# Substitutions in an antibody Fv against ribosomal protein uL23

The target was large ribosomal subunit protein uL23 from Lentisphaerota.

Target sequence: MRSAFDIIIAPVVTEKCNALIAEQKYTFKVRTDAEKIEIGRAIEELFKVKVKSVNVLNYQGKAKRAGRSMKTGRRSDWKKAVVTLSEGSIEII

Starting Fv, numbered sequentially along each chain: VH: EVQLVESGGGLVQPGRSLRLSCTASGFTFSKSNMDWVRQAPGKGLEWVAEIRKKANNYHTEYAESVKGRFTISRDDSKSIVYLQMNSLRTEDTALYYCTRRPHRFTESGLLQRFDVWGKGTTVTVSS VL: DIQMTQSPSSVSASVGDRVTITCRASQSVYSNLNWYQQKPGKAPKLLIYKASNLASGVPSRFSGSGSGTDFTLTISSLQPEDFASYFCQQIASSTFTFGGGTKVEME

Backbone model:
């Protein structure tokens, strides 16, 4: 099992994400190869909270144009996780 | 001014118990993780125990050397951290520091540091 | 537990010298490494957090570098008040282990 520090990279700090905190939902940038169960365990390890659910979204990196062609993901792809807590809270700064 | 003041140290025989207290002031105690760190005479620093803030379910962890013998606890209404030390051994002889550990998750990742320390309280375990 | 190996255990140096202290972790701690200074009879004082960030009020002659398993604390020009012991500490796991310390003493 790899380190929780390797799985959970940073918070996603936007007005939409901050509004979700009132619903016990917290949004993180996570490693692209991380699965829901692994993400949930990592959050519980880092913050000693209880996770109710994890929803993930994959994002393609910005495309780099080469003439007229468009390629998916020229910058590294990234994954977003929305983690719902059943117990505890997380302070995002 | 942020302050941590330890008390309760003393001379005890092996196998006995002591309870240390750490009184905090000058910051929002309930929003901070707290730790105990000890230093044997002429030796380095050894982390002993943590207790996290309420938001992190008052989670506790212990160094292997004290697990099962020591219990950390806190009273947020009084801003006090306790360390109950049972079954004391001569190797527990040390100066015991109380320290504050902010736990913040930022765009730079998780930031943790022991940023405020008390002056310590001495525990001597000898027969 | 993550073991922290600090070297050297002591160093003799003169005012004005550059002093380098190293710390090695038994597994990657990424950048979760702090440095502390301790003068005799005093509590430790935070110098560097997250491998390379100076704590408030710490002189710029102190610097930290490294990531993963290998870390360095450097004092660029030793001052009389810098004769002290220095400790690294990992903050990457559920336990927070310190290195064995390095005593910087007057030559």
């Amino acid at each position: 099992m790899r380190s929780a520090f390797d799985i959970i990279i940073a918070p996603v700090v936007t007005e939409k994400c901050n509004a979700l905190i009132a619903e016990q939902k917290y949004t993180f940038k996570v490693r692209t190869d991380a699965e829901k169960i692994e993400i949930g365990r990592a959050i519980e390890e880092l913050f000693k909270v209880k996770v109710k659910s994890v929803n993930v979204l994959n994002y393609q990196g910005k495309a780099k144009r080469a003439g007229r062609s468009m390629k998916t993901g020229r910058r590294s792809d990234w994954k977003k996780a929305v983690v719902t807590l059943s117990e505890g809270s997380i302070e995002i700064i | 001014e942020v302050q941590l003041v330890e008390s309760g140290g003393g001379l005890v025989q092996p196998g006995r118990s002591l309870r240390l207290s750490c009184t905090a002031s000058g910051f929002t105690f309930s929003k901070s993780n707290m730790d105990w760190v000890r230093q044997a005479p002429g030796k380095g620093l050894e982390w002993v125990a943590e207790i996290r803030k309420k938001a992190n379910n008052y989670h506790t962890e212990y160094a292997e050397s004290v697990k099962g013998r020591f219990t950390i606890s806190r009273d947020d209404s009084k801003s006090i951290v306790y360390l109950q030390m049972n079954s004391l051994r001569t190797e527990d002889t040390a100066l015991y520091y109380c320290t504050r550990r902010p736990h913040r998750f930022t765009e730079s990742g998780l930031l943790q540091r022991f940023d405020v320390w008390g002056k310590g309280t001495t525990v001597t375990v000898s027969s | 537990d993550i073991q922290m190996t600090q070297s050297p255990s002591s160093v003799s140096a003169s005012v004005g010298d550059r002093v380098t202290i190293t710390c090695r972790a038994s597994q990657s701690v990424y950048s979760n490494l702090n440095w502390y200074q301790q003068k005799p009879g005093k509590a430790p004082k935070l110098l560097i957090y997250k491998a390379s960030n100076l704590a408030s009020g710490v002189p710029s002659r102190f610097s930290g570098s490294g990531s993963g398993t290998d870390f360095t604390l450097t004092i660029s020009s030793l001052q009389p008040e810098d004769f002290a012991s220095y400790f690294c500490q990992q903050i990457a796991s559920s336990t927070f282990t310190f290195g064995g310390g390095t005593k910087v003493e007057m030559e």

All structures and outcomes here were computed from a structural model, so they are plausible predictions that no experiment has checked.

## Heavy G109Y and L110I

With heavy G109Y and L110I in CDR-H3, the modelled interface deteriorated sharply. Heavy Gly109 had grazed target Ile9, while heavy Leu110 had rested against target Phe5. The mutant could not be placed reliably on the target. The loop may have needed glycine's small size or flexibility, but either substitution could have been responsible.

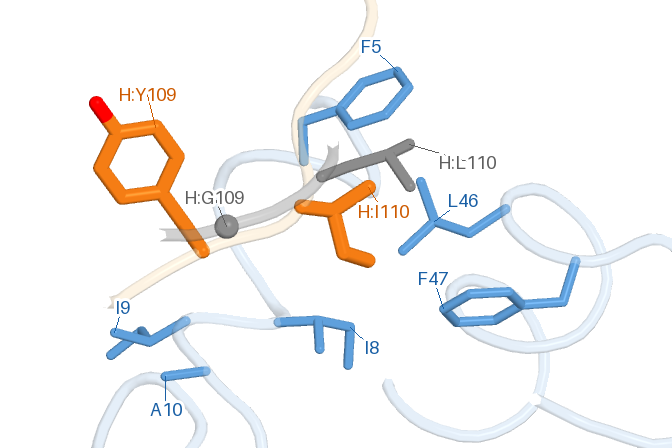
Heavy G109Y and L110I near target Phe5, Ile9 and Phe47, with old side chains in gray, new ones in orange and target residues in blue. Throughout, dashed lines are the polar contacts of just the one model drawn; the text goes by what most predictions agree on, which may be fewer bonds.

## Heavy F105M and light A92L

Heavy F105M with light A92L gave a better predicted binder, which became the parent. Heavy Met105 kept the phenylalanine's contacts with target Ala10, Pro11, Phe28 and Phe47 but lost Ile8 and Ile92. Its backbone now hydrogen-bonded to target Glu91 as well as Ile93.

In CDR-L3, light Leu92 settled against target Phe5, which alanine had scarcely reached. Heavy Arg104 also gained contact with target Glu91, and heavy Leu110 with target Phe47. Flexible methionine may have seated CDR-H3 better on this hydrophobic patch, though neither substitution was tested alone.

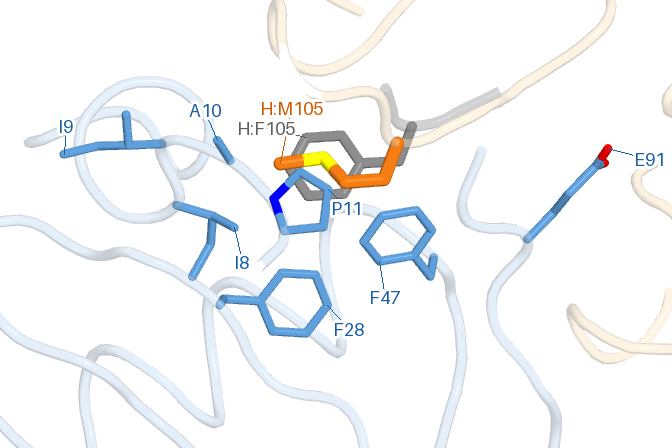
Heavy F105M among target Ala10, Pro11, Phe28, Phe47 and Glu91.

## Heavy N56F and E107T

The pair heavy N56F and E107T was predicted to be severely damaging. In CDR-H2, heavy Asn56 had touched target Phe47 and hydrogen-bonded to the target backbone at Phe47 and Ser89. Heavy Glu107, in CDR-H3, had only skimmed target Ala10, Pro11 and Val13. No dependable arrangement of the complex emerged. A phenyl ring cannot replace an amide's hydrogen bonds, making N56F the likelier culprit.

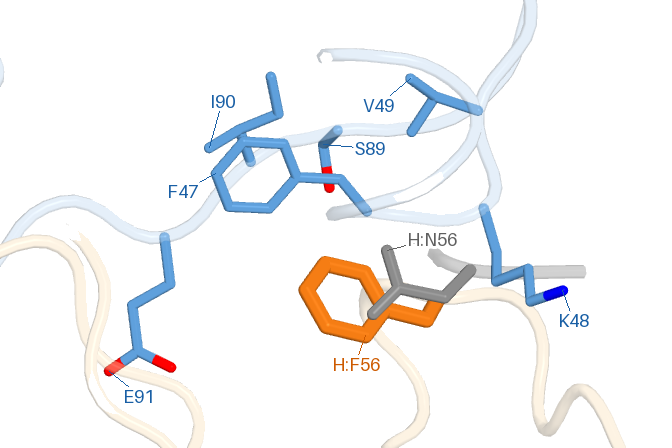
Heavy N56F beside target Phe47, Lys48 and Ser89.

## Heavy A55Y

On its own, heavy A55Y ranked lower than the parent. Like alanine, tyrosine at this CDR-H2 position lay against target Ser89 and shared a backbone hydrogen bond with it. Heavy Met105 even gained contact with target Ile92, so the contacts did not explain the decline.

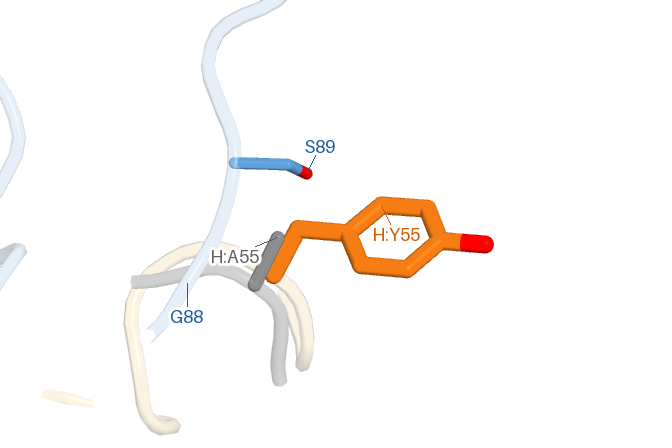
Heavy A55Y next to target Gly88 and Ser89.

## Light N32Q

The modelled interface improved with light N32Q, and this CDR-L1 substitution was carried forward. In the parent, light Asn32 had made only marginal contact with target Phe5, whereas glutamine leaned against it. The extra methylene probably supplied the reach while preserving a polar tip. The gain came despite heavy His103 losing its hydrogen bond to the backbone of target Leu46.

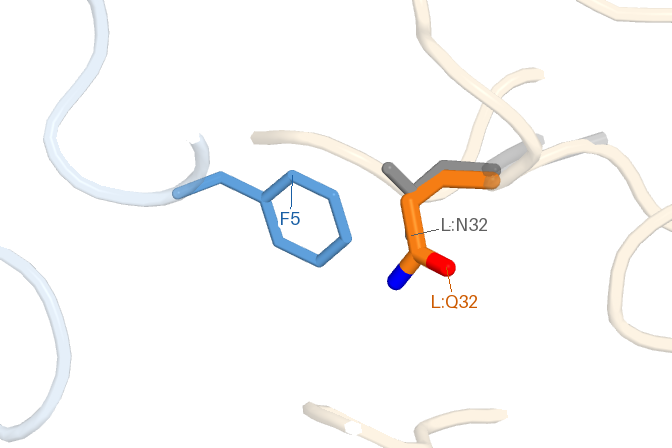
Light N32Q beside target Phe5.

## Heavy R52W

Heavy R52W was predicted to be tolerated, ranking about level with the parent, which was retained. In CDR-H2, heavy Arg52 had contacted target Lys48 and hydrogen-bonded to the backbone of target Leu46. Tryptophan gave up that bond, covered target Phe47 as well as Lys48, and removed a positive charge near the lysine.

Heavy His103 recovered its bond to target Leu46. However, heavy Lys53 lost its salt bridge to target Glu91, heavy Asn56 its packing against target Phe47, and heavy Asn57 its bond to the backbone of target Lys48. Gains and losses apparently cancelled.

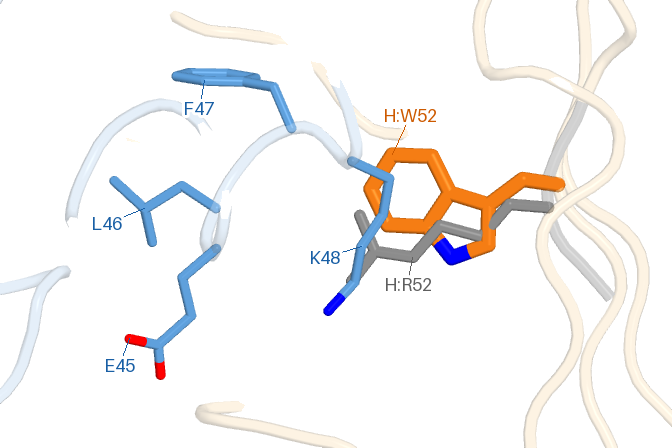
Heavy R52W alongside target Leu46, Phe47 and Lys48.

## Heavy N56K and N57Y

Together, heavy N56K and N57Y were predicted to destabilize the complex greatly. Heavy Asn56 had bonded to the target backbone at Phe47 and Ser89, while heavy Asn57 had done so at Lys48 and touched target Glu87. The mutant's binding geometry was too uncertain to interpret. Larger side chains probably could not reproduce this compact polar network.

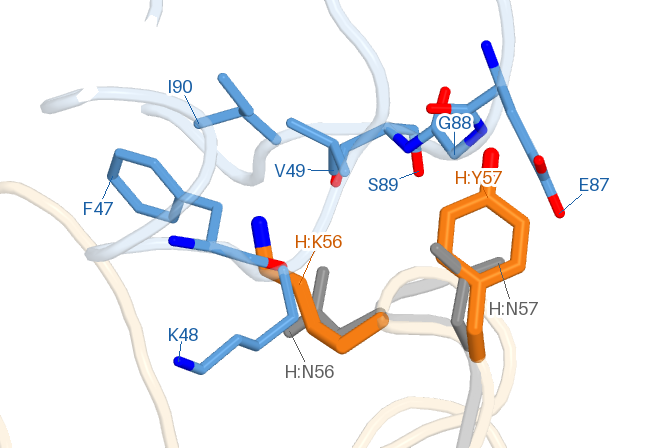
Heavy N56K and N57Y laid onto the parent's pose, near target Phe47, Lys48, Glu87 and Ser89.

## Heavy A55Y with light Gln32 in place

Made in the parent carrying light Gln32, heavy A55Y again produced a poorer predicted binder. Both the packing and the backbone hydrogen bond with target Ser89 survived, leaving no visible cause. In neither background did the large ring add a contact of its own.

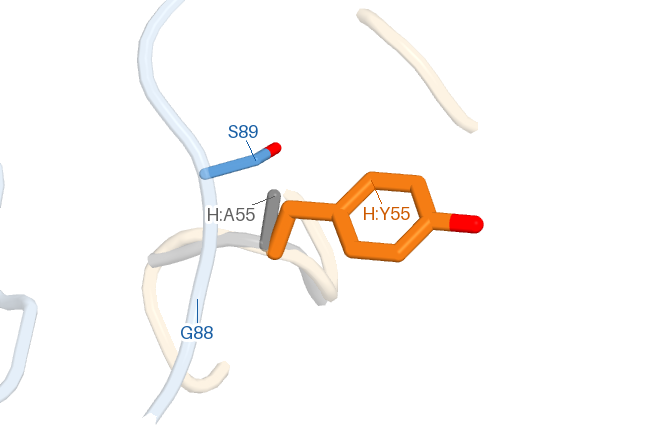
Heavy A55Y with target Gly88 and Ser89.

## Heavy R52W and light L92A

Combining heavy R52W with light L92A was predicted to be advantageous, and this mutant became the parent. Heavy Trp52 again traded the bond to target Leu46 for contact spanning target Phe47 and Lys48, while light Ala92 largely withdrew from target Phe5.

Hydrogen bonds formed from heavy Asn57 to target Glu87, heavy His103 to the backbone of target Leu46, and light Tyr30 to target Asp6. Heavy Lys53 lost its salt bridge, heavy Ala55 its backbone bond, and heavy Asn56 its packing against target Phe47. Since R52W alone had been neutral in the same parent, restoring light Ala92 made the difference, perhaps by leaving room for the interface to settle around tryptophan.

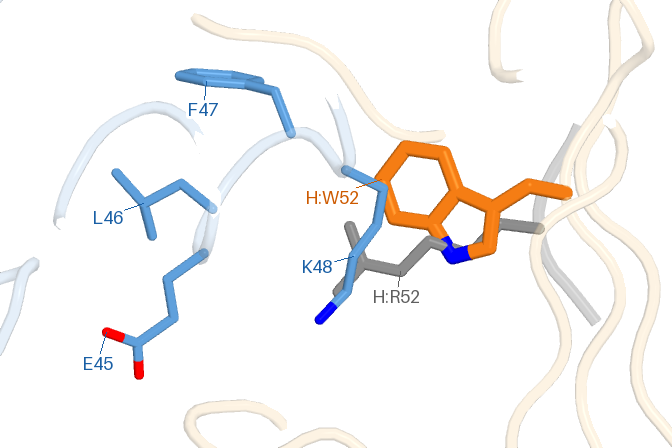
Heavy R52W near target Glu45, Leu46, Phe47 and Lys48.

## Heavy N56Q and light Y30R

The mutant carrying heavy N56Q and light Y30R ranked lower. Heavy Gln56 preserved the bonds to the target backbone at Phe47 and Ser89 and added contact with target Lys48. In CDR-L1, light Tyr30 had covered target Ser3, Phe5 and Asp6 and hydrogen-bonded to the aspartate. Arginine merely touched that aspartate, forming no salt bridge despite its opposite charge. Losing the aromatic surface was a plausible cause, though it was not isolated.

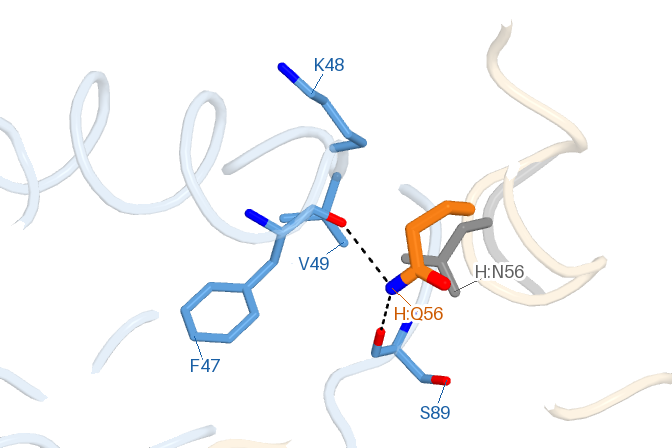
Heavy N56Q near target Phe47, Lys48 and Ser89.

## Heavy E107L and L110V

Heavy E107L with L110V was predicted to destabilize the complex. Heavy Leu107 reached target Val13, and heavy Val110 kept target Phe5 while adding Leu46 and Phe47. Heavy Met105 gained target Phe28 and Ile92, and heavy Ala55 regained its backbone bond, but light Tyr30 lost its hydrogen bond to target Asp6. That loss may have mattered, although the contacts offered no clear explanation. More hydrophobic contact did not guarantee a better prediction.

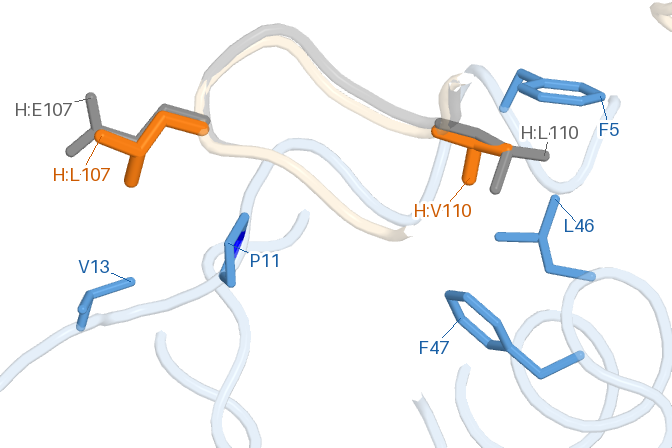
Heavy E107L and L110V with target Phe5, Val13, Leu46 and Phe47.

## Heavy R104P and M105F

Introducing heavy R104P and M105F made a much poorer predicted binder. Heavy Arg104 had lain against target Glu91 and Ile93 and formed a salt bridge with the glutamate, while heavy Met105 had made backbone hydrogen bonds to both. The mutant had no trustworthy docked position. Because the starting design had accommodated heavy Phe105, suspicion fell on proline, which removes the charge and constrains the backbone.

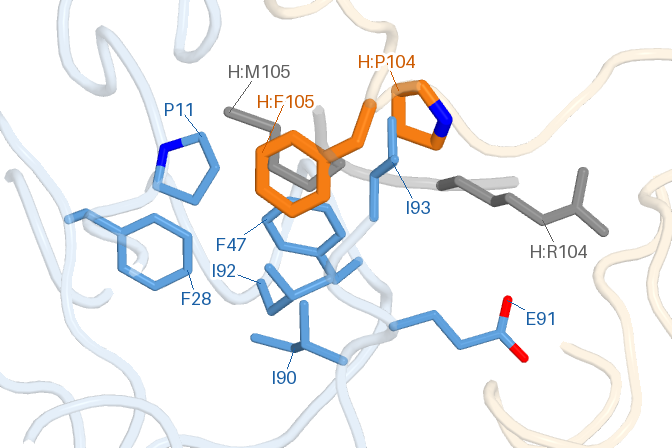
Heavy R104P and M105F near target Pro11, Phe47, Glu91 and Ile93.

## Heavy H103R and M105A

After heavy H103R and M105A, the modelled interface deteriorated greatly, and the antibody shifted on the target. Heavy His103 had engaged target Leu46 and Phe47, but arginine instead formed a salt bridge with target Glu91, while heavy Arg104 lost its own. Heavy Ala105 retained target Phe47 and the backbone bond to Glu91, but lost target Ala10, Pro11 and the bond to Ile93.

Heavy Asn56 and Asn57 also lost their bonds to target Ser89 and Glu87, respectively. New packing by heavy Arg104 and Leu110 apparently could not offset so widespread a disturbance.

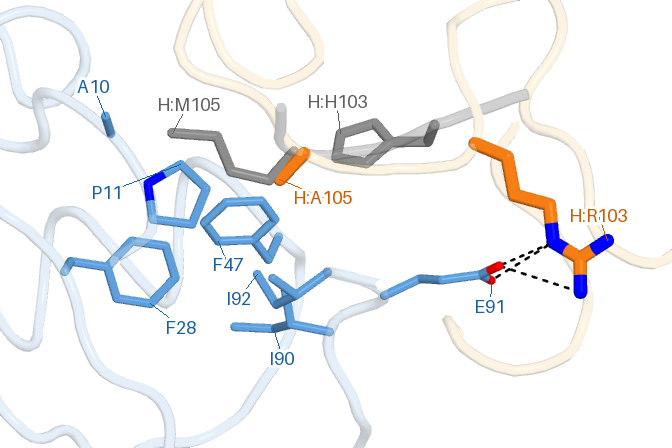
Heavy H103R and M105A among target Ala10, Pro11, Phe47 and Glu91.

## Heavy W52N

The single substitution heavy W52N ranked far below the parent. Asparagine still met target Lys48 but no longer reached target Phe47, which heavy Leu110 now contacted. This position probably needed a long side chain: beyond the lysine, tryptophan had engaged target Phe47 and arginine the backbone of target Leu46, whereas asparagine did neither.

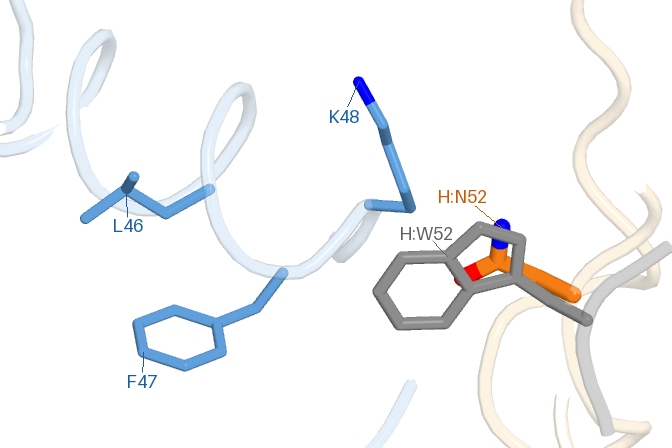
Heavy W52N beside target Leu46, Phe47 and Lys48.

## Heavy E107M

Heavy E107M left the ranking essentially unchanged and was not kept. Glutamate had only brushed target Ala10, Pro11 and Ile93, while methionine nestled against target Pro11 and Val13. Exchanging a charge for hydrophobic contact mattered little, suggesting a peripheral position.

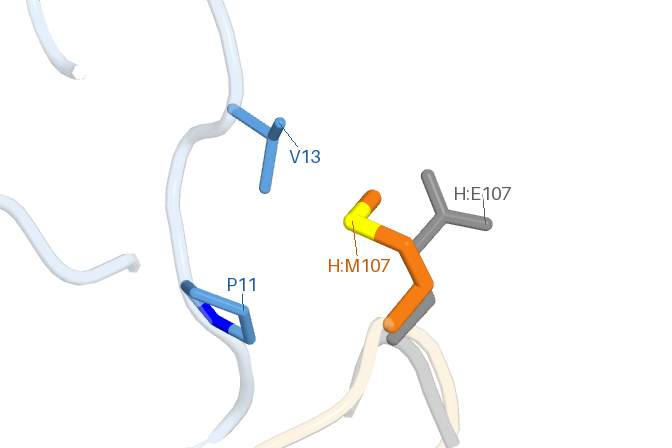
Heavy E107M next to target Pro11 and Val13.

## Heavy W52L and light Y30F

Heavy W52L paired with light Y30F was predicted to be highly damaging. Heavy Leu52 kept target Lys48 but lost Phe47, which heavy Leu110 again picked up. Light Phe30 still covered target Ser3, Phe5 and Asp6, but lacked the hydroxyl that had bonded to the aspartate. The resemblance to heavy W52N suggested that leucine was also too short, although the missing hydrogen bond may have contributed.

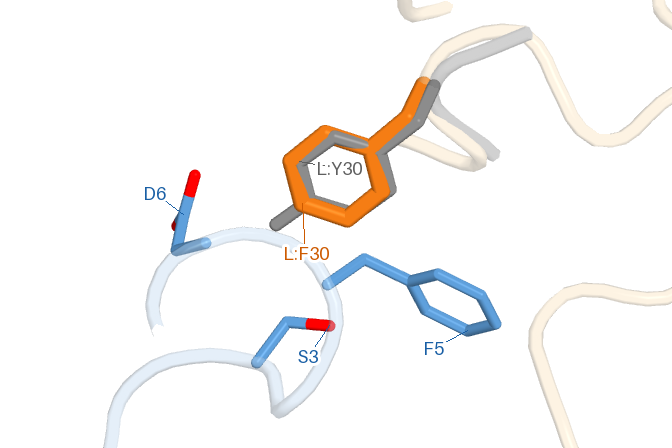
Light Y30F with target Ser3, Phe5 and Asp6.

## The final design

The best design came from the heavy R52W and light L92A mutant, and it ranked far higher than the start. With light position 92 back to alanine, its net substitutions were heavy R52W, heavy F105M and light N32Q, and its interface was predicted with confidence.

Final sequence: VH: EVQLVESGGGLVQPGRSLRLSCTASGFTFSKSNMDWVRQAPGKGLEWVAEIWKKANNYHTEYAESVKGRFTISRDDSKSIVYLQMNSLRTEDTALYYCTRRPHRMTESGLLQRFDVWGKGTTVTVSS VL: DIQMTQSPSSVSASVGDRVTITCRASQSVYSQLNWYQQKPGKAPKLLIYKASNLASGVPSRFSGSGSGTDFTLTISSLQPEDFASYFCQQIASSTFTFGGGTKVEME

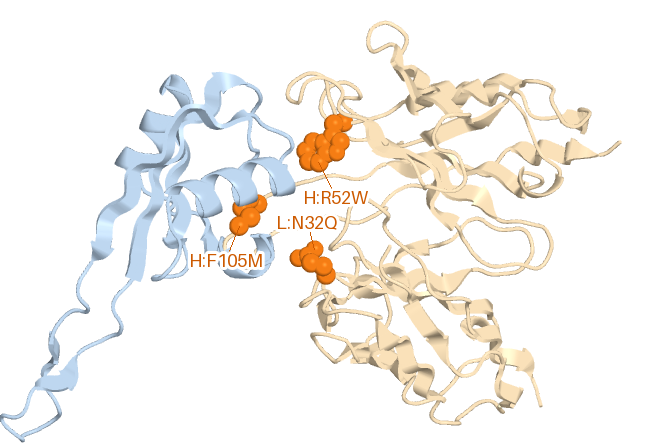
The whole final complex, with the target in pale blue, the antibody in pale orange and side chains that differ from the start as orange spheres.

## What this target wants from a binder

Around target Phe47 and Lys48, the predictions favored a large side chain at heavy 52, with tryptophan doing best alongside light Ala92. Nearby, they favored compact hydrogen-bonding groups: heavy Asn56 and His103 for the target backbone, and heavy Asn57 for target Glu87.

In CDR-H3, the preferred design placed flexible, hydrophobic heavy Met105 against target Ala10, Pro11 and Phe47, with its backbone bonded to target Glu91 and Ile93. Positively charged heavy Arg104 paired with that glutamate. Target Phe5 was best served by heavy Leu110, the longer amide of light Gln32 and the ring of light Tyr30, which also hydrogen-bonded to target Asp6.

The clearest things to avoid were asparagine at heavy 52 and tyrosine at heavy 55. Paired substitutions also argued, with less certain attribution, against enlarging heavy Asn56 and Asn57, replacing light Tyr30, or putting arginine at heavy 103, proline at 104, alanine at 105 or tyrosine at 109. Extra hydrophobic contact from heavy 107 brought no predicted benefit.